A histidine, the catalytic residue of this enzyme family, lies in the site examined here on acidic phospholipase A2 CM-II from Bitis. The binder is a nanobody.

Target sequence: DLTQFGNMINKMGQSVFDYIYYGCYCGWGGQGKPRDATDRCCFVHDCCYGKMGTYDTKWTSYKYEFQDGDIICGDKDPQKKELCECDRVAAICFANSRNTYNSKYFGYSSSKCTETEQC

Starting nanobody: QVQLQESGGGLVQAGGSLRLSCAKSGRTVDIDAMGWFRQAPGKEREFVAAIIFILDSSNYADSVKGRFTILRDKGMNTAYLQMNSLEPEDTAVYYCAARSFGSGGYPSQLFWGQGTQVTVSS

Structure prediction before any mutation:
Amino acid sequence: DLTQFGNMINKMGQSVFDYIYYGCYCGWGGQGKPRDATDRCCFVHDCCYGKMGTYDTKWTSYKYEFQDGDIICGDKDPQKKELCECDRVAAICFANSRNTYNSKYFGYSSSKCTETEQC
Amino acid sequence: QVQLQESGGGLVQAGGSLRLSCAKSGRTVDIDAMGWFRQAPGKEREFVAAIIFILDSSNYADSVKGRFTILRDKGMNTAYLQMNSLEPEDTAVYYCAARSFGSGGYPSQLFWGQGTQVTVSS
Repeated sequence: DLTQFGNMINKMGQSVFDYIYYGCYCGWGGQGKPRDATDRCCFVHDCCYGKMGTYDTKWTSYKYEFQDGDIICGDKDPQKKELCECDRVAAICFANSRNTYNSKYFGYSSSKCTETEQC
Repeated sequence: QVQLQESGGGLVQAGGSLRLSCAKSGRTVDIDAMGWFRQAPGKEREFVAAIIFILDSSNYADSVKGRFTILRDKGMNTAYLQMNSLEPEDTAVYYCAARSFGSGGYPSQLFWGQGTQVTVSS
């Protein structure tokens, strides 16, 4: 669920608030072309959720562990495991992309998000 | 349609306080986060404060930490920004934003208010 995703982001050393309003895709099912590596993390995450159709990605809880700096998605339910993997990949992606995070994309206007990229 | 309306802006002397309100009206949509942004003339819009409801967690821009507090009323879809120890540099149009995170075919949505002017005189 969203709380678990937020905890993953924090466990990987990042503040959730850096990603609730960033670029064209972070925090939202957005539009346009991803602005940078961080925004692309969010784009891929949105695409990952989109593959799950009408599944309740926001409120469905899954089983996971944090071990040795890694996130382990151990849920036996395939849909919960898939959801967990969507969140895991994004949390790791944020940490790996931190070196190019640019505050100019925080609060980025949706009017500048044109030429929507398809998943 | 969801509409956000800010209120509580105005003119205040340096060192004073204001409390901004952001009321949601219109279509019922579960709001997951609310925040405040501001824009001074000739500058880009900047983040002020946000709260993520499910995490019961808030964050602030460094320039306002210790002076501003974001609050919410769980029984009503209203967020507040308590602004204390105001400085002339806080002069700006303040915008409320609300976000509904998407889930299972329900799209993520971002809503903006119209803005309210805050002017801090020296």

Every structure and outcome below comes from calculation, not measurement. Numbering runs sequentially along each chain, not by an antibody scheme, and residues are the binder's unless marked as the target's.

Q: The starting nanobody has no reliable pose, so its contacts are unknown. What follows from S to R at position 57 in CDR2 and G to N at position 102 in CDR3?

A: Computed binding hardly moves. The pose remains uncertain, and neither swap is kept.

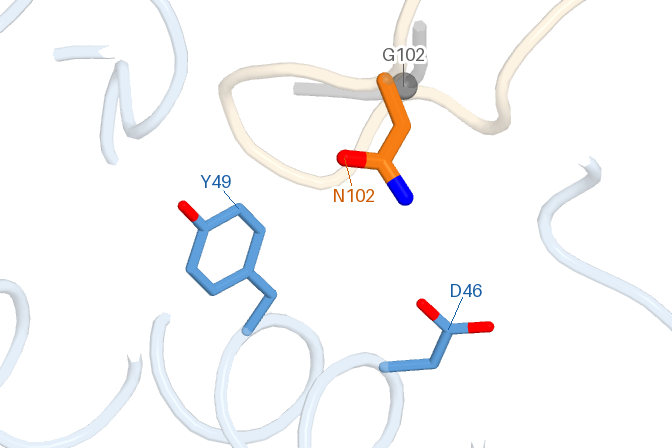
G to N at position 102, with the old residue gray, the new one orange, and target D46 and Y49 blue. Here and below, any dashes link polar atoms that lie close in one sampled model; the text goes by what most predictions agree on, which may be fewer bonds.

Q: Again from the start, what do S to G at position 108 and Q to E at position 109 do in CDR3?

A: Computed binding goes up, and this mutant becomes the working design. G108 grazes target W28 and G29, while E109 finds no lasting partner. Glycine may let the two loops approach, though neither swap is tested alone.

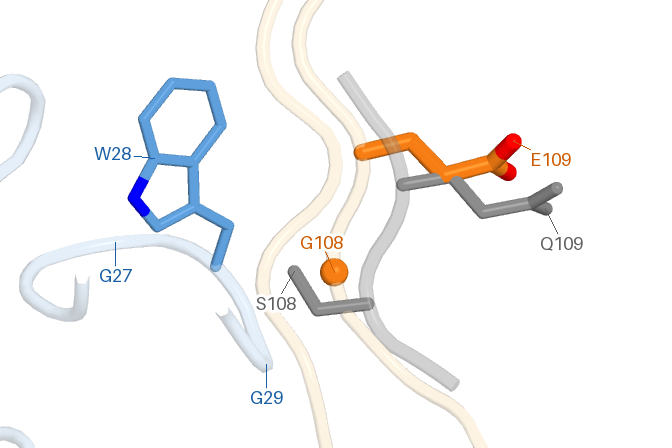
S to G at position 108 and Q to E at position 109, near target G27, W28 and G29.

Q: L55 in CDR2 rests against target T3. How does L to H at position 55 fare?

A: The calculation strongly disfavors it. No dependable pose remains, perhaps because polar histidine suits this helix surface less than leucine does.

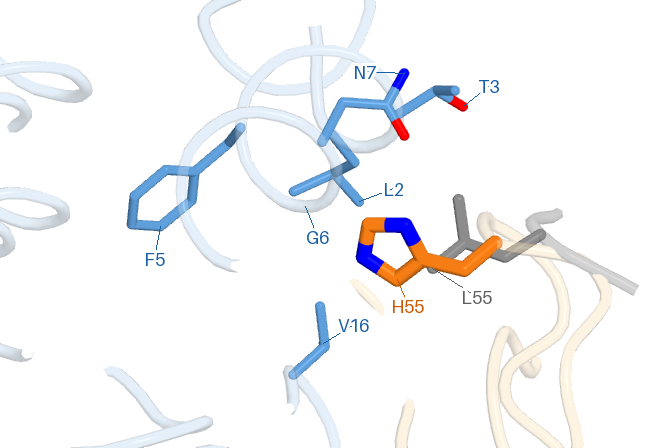
L to H at position 55, overlaid on the earlier pose, near target T3, G6 and V16.

Q: I54 in CDR2 contacts target L2 and W59. In CDR3, R99 hydrogen-bonds to the backbone of target I20 and G27 and lies against target Y21 and W28, while Y106 has no consistent contact. What about I to V at position 54, R to S at position 99 and Y to F at position 106?

A: Computed binding rises sharply, and all three are carried forward. V54 keeps the same partners, S99 only brushes target I20, Y21 and G27, and F106 remains unengaged. G108 gains a backbone hydrogen bond with target G29. Removing the bulky arginine may let CDR3 settle, but no single swap can be credited.

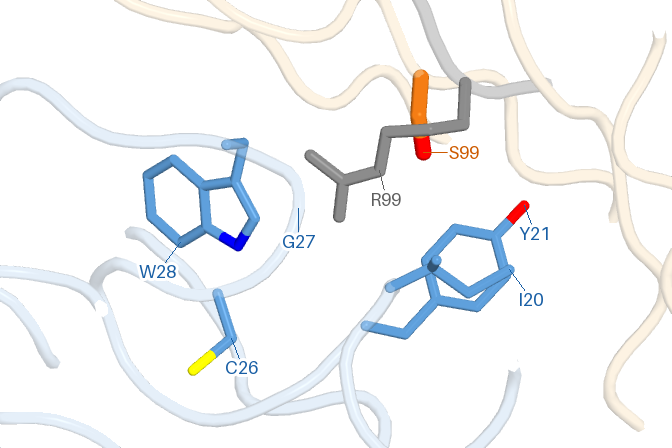
R to S at position 99, beside target I20, Y21, G27 and W28.

Q: In CDR3, S100 skims target G27 and K58, G102 skims target Y49 and K58, and G108 bonds with target G29. What comes of S to G at position 100, G to S at position 102 and G to P at position 108?

A: They are predicted to destabilize the complex greatly. G100 still skims target G27, and S102 hydrogen-bonds to target D46. P108 leans on target W28 and G29 without the backbone bond. Proline's rigidity and missing amide hydrogen are plausible causes.

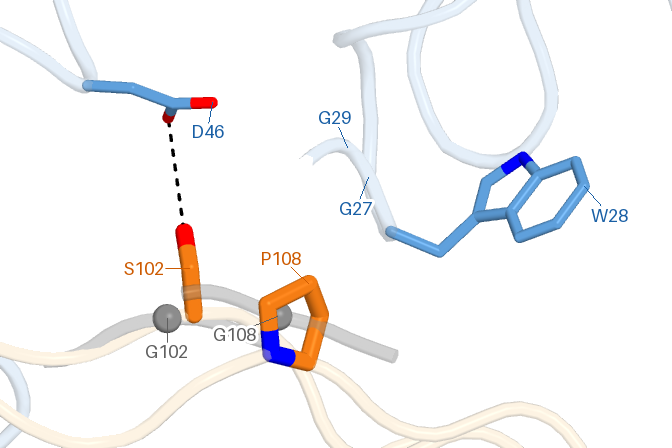
G to P at position 108 and G to S at position 102, with target W28, G29 and D46.

Q: D32 in CDR1 forms a salt bridge with target K58. In CDR3, the G104 backbone bonds to target G50 and T57, and E109 grazes target W28. What happens with D to Q at position 32, G to R at position 104 and E to M at position 109?

A: Computed binding falls steeply, leaving no trustworthy pose. Losing the charge at 32 and crowding the loop at 104 could both contribute.

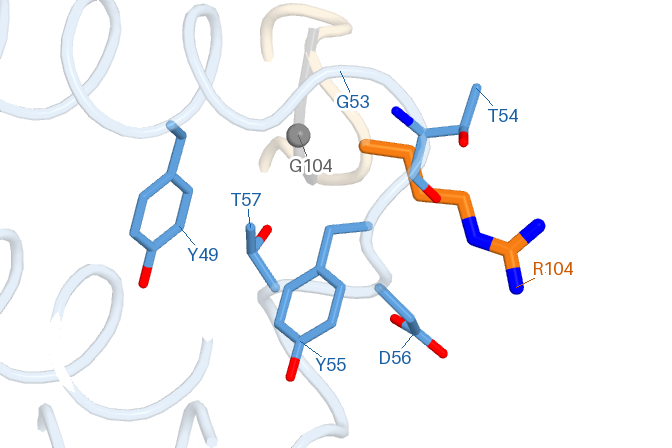
G to R at position 104, near target Y49, Y55, D56 and T57.

Q: Suppose D to Q at position 32, the partner of target K58, comes with M to L at position 34, which lightly touches target Y21?

A: This mutant is heavily disfavored. Q32 rests on target W59 without the salt bridge, while L34 keeps the light contact. The lost charge pair is the likelier cause, though it is not isolated.

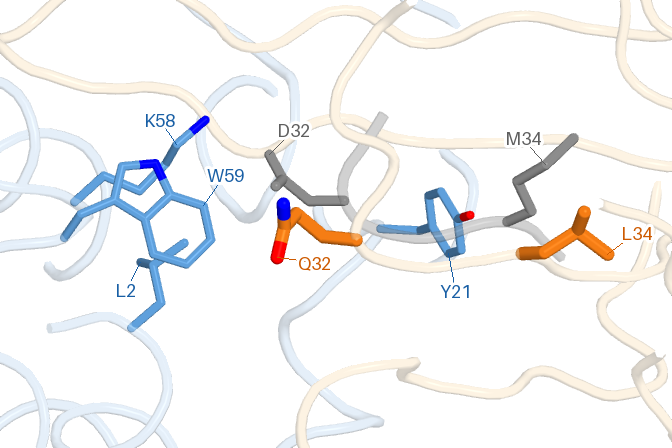
D to Q at position 32 and M to L at position 34, with target Y21, K58 and W59.

Q: P107 in CDR3 sits against target G29. What does P to S at position 107 do?

A: It is predicted to stabilize the complex and joins the working design. S107 contacts target G27 and W28, hydrogen-bonding to the latter's backbone. F106 now reaches target L2 and F5, and L55 reaches target V16, although some other contacts lapse. A more flexible residue that can donate hydrogen bonds probably helps seat the neighboring ring.

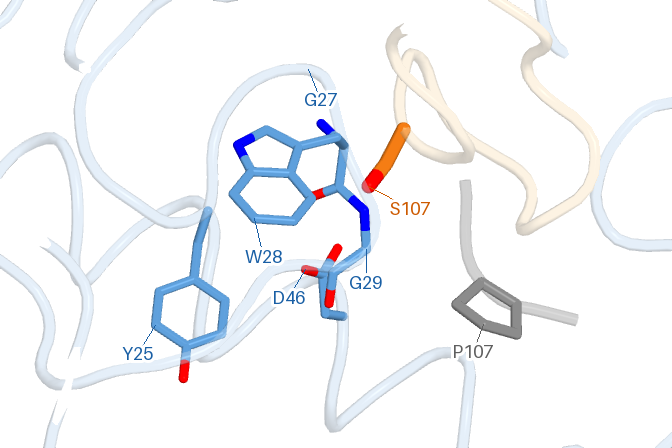
P to S at position 107, with the old binder overlaid on the new pose, near target G27, W28 and G29.

Q: The backbone of G35 in CDR1 bonds to target Y21, and G104 now brushes target Y49, T57 and K58. How do G to V at position 35 and G to F at position 104 fare?

A: Computed binding drops a long way. The pose shifts: V35 grazes target I20, F104 meets target D56, and F106 leaves target L2 and F5. Either glycine's position may lack room for a large side chain.

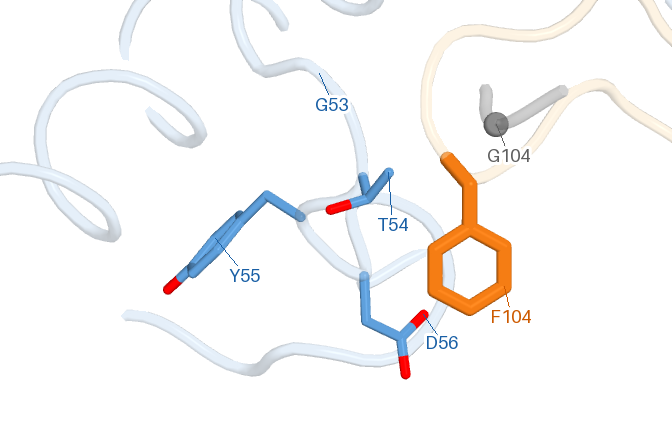
G to F at position 104, with the old binder overlaid on the new pose, near target Y55 and D56.

Q: S57 lies against target F17. What is the effect of S to A at position 57?

A: The calculation is essentially indifferent, so serine stays. Alanine makes the same contact, suggesting the hydroxyl adds little.

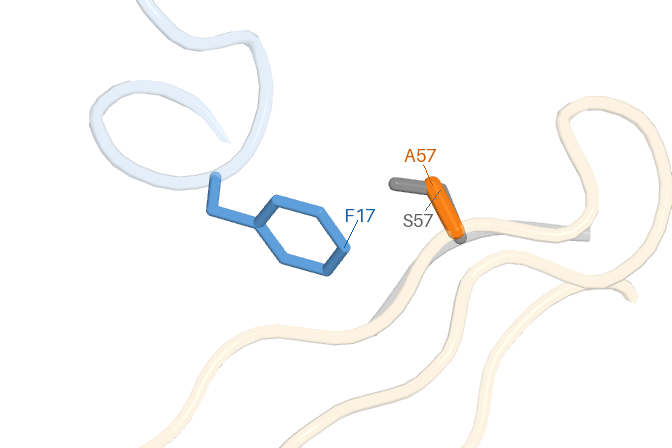
S to A at position 57, beside target F17.

Q: G102 just reaches target K58. What about G to P at position 102?

A: The calculation favors it, and it is kept. P102 itself still only grazes target K58, but new backbone hydrogen bonds join S103 to target K58 and G108 to target G27, and L55 gains target G6. Proline may hold CDR3 in a suitable shape.

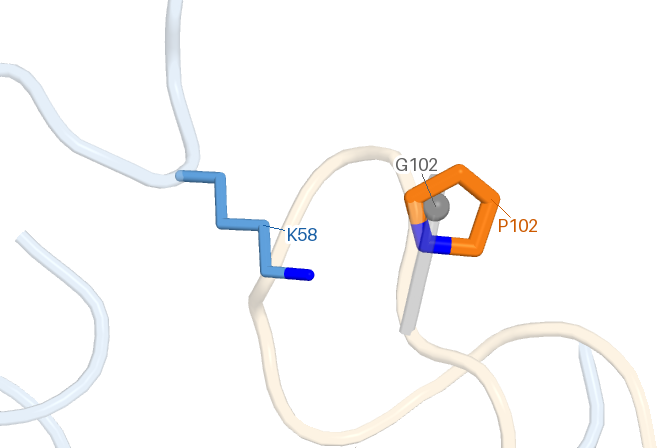
G to P at position 102, beside target K58.

Q: S57 still contacts target F17. What does S to D at position 57 bring?

A: Computed binding stays about level, and the working design is unchanged. D57 keeps that contact, so a charge seems tolerated here.

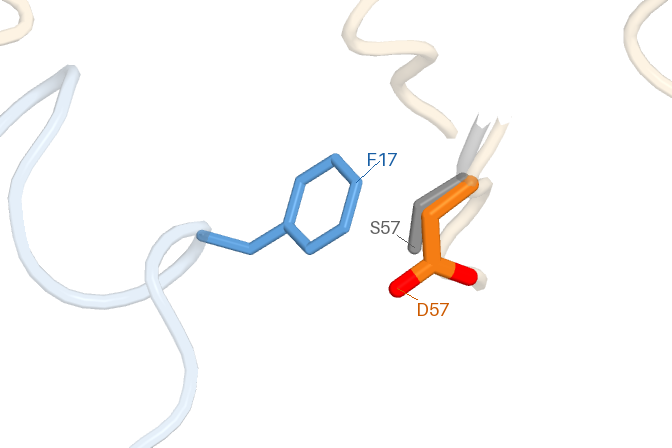
S to D at position 57, beside target F17.

Q: D32 pairs with target K58, N59 in CDR2 touches target F17, and G108 bonds with target G27 and G29. What follows from D to W at position 32, N to Y at position 59 and G to E at position 108?

A: Severe destabilization is predicted, and the binder cannot be placed reliably. Losing the salt bridge or crowding the backbone pairing might explain it.

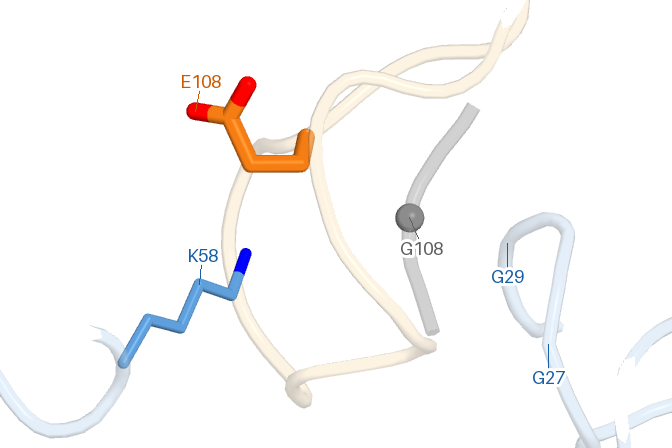
G to E at position 108, with target G27, G29 and K58.

Q: V54 touches target L2 and W59, F106 nestles among target L2, F5, G6, I9, V16 and I20, and G108 bonds with target G27 and G29. What about restoring starting residues through V to I at position 54, F to Y at position 106 and G to S at position 108?

A: Computed binding goes far down. In a shifted pose, I54 keeps the same partners and S108 touches target W28 and bonds to target G29, but Y106 has no steady contact. The nonpolar pocket may reject tyrosine's hydroxyl, though the other swaps could contribute.

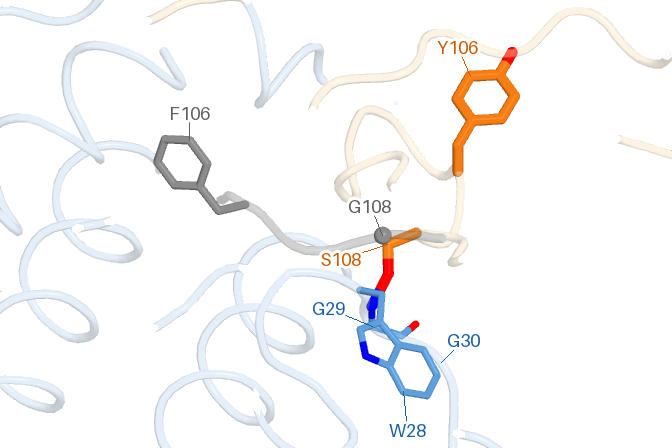
F to Y at position 106 and G to S at position 108, with the old binder overlaid on the new pose, near target W28, G29 and G30.

Q: G104 lightly contacts target L2, Y49 and K58. How does G to I at position 104 fare?

A: It is strongly disfavored by the calculation. I104 meets target M52, Y55 and T57, but the pose moves, L55 loses target G6 and V16, and S103 loses its bond to target T57. Bulk here apparently displaces the binder.

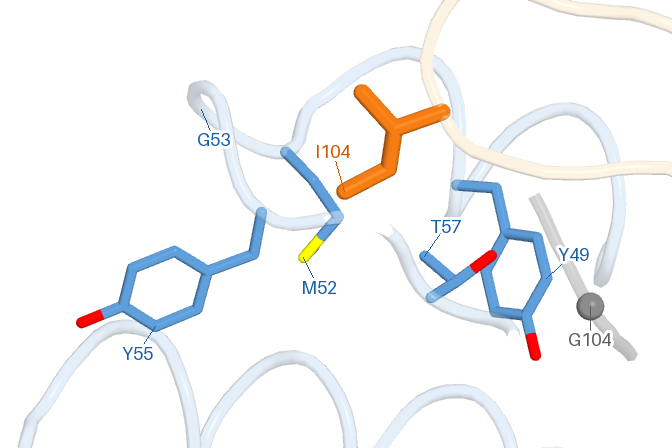
G to I at position 104, with the old binder overlaid on the new pose, near target M52, Y55 and T57.

Q: L110 in CDR3 rests on target Y21 and W28. What does L to M at position 110 do?

A: Predicted stability is much the same, and leucine stays. M110 retains only target Y21, which A50 now also contacts, possibly compensating.

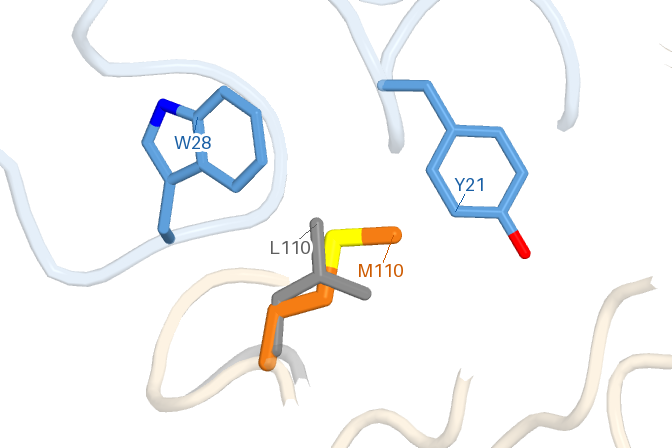
L to M at position 110, with target Y21 and W28.

The best design overall is the mutant that introduced P102, which also carries V54, S99, F106, S107, G108 and E109. Its computed binding is far above the start's, and its interface is confidently predicted.

Final nanobody: QVQLQESGGGLVQAGGSLRLSCAKSGRTVDIDAMGWFRQAPGKEREFVAAIIFVLDSSNYADSVKGRFTILRDKGMNTAYLQMNSLEPEDTAVYYCAASSFPSGGFSGELFWGQGTQVTVSS

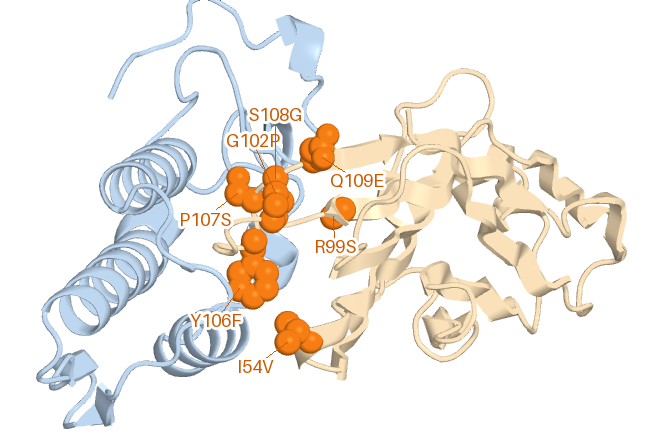
The final complex, with the target pale blue, the binder pale orange, and side chains that differ from the start as orange spheres.

For this target, the predictions favor a CDR3 that places phenylalanine 106 in the nonpolar pocket and uses serine 107 and glycine 108 to hydrogen-bond with the target backbone from Y25 to G29. They also favor proline at 102 and glycine at 104, flanking the S103 backbone bonds to target T57 and K58. Acidic D32 pairs with target K58, nonpolar I52, V54 and L55 cover the target's N-terminal helices, and F37 and L110 meet target Y21. Position 57 accepts serine, alanine or aspartate.

The clearest predicted liabilities are bulk at 104 and histidine at 55. Combined swaps also argue, less directly, against removing the charge at 32, replacing glycine at 108, or using arginine at 99 or tyrosine at 106.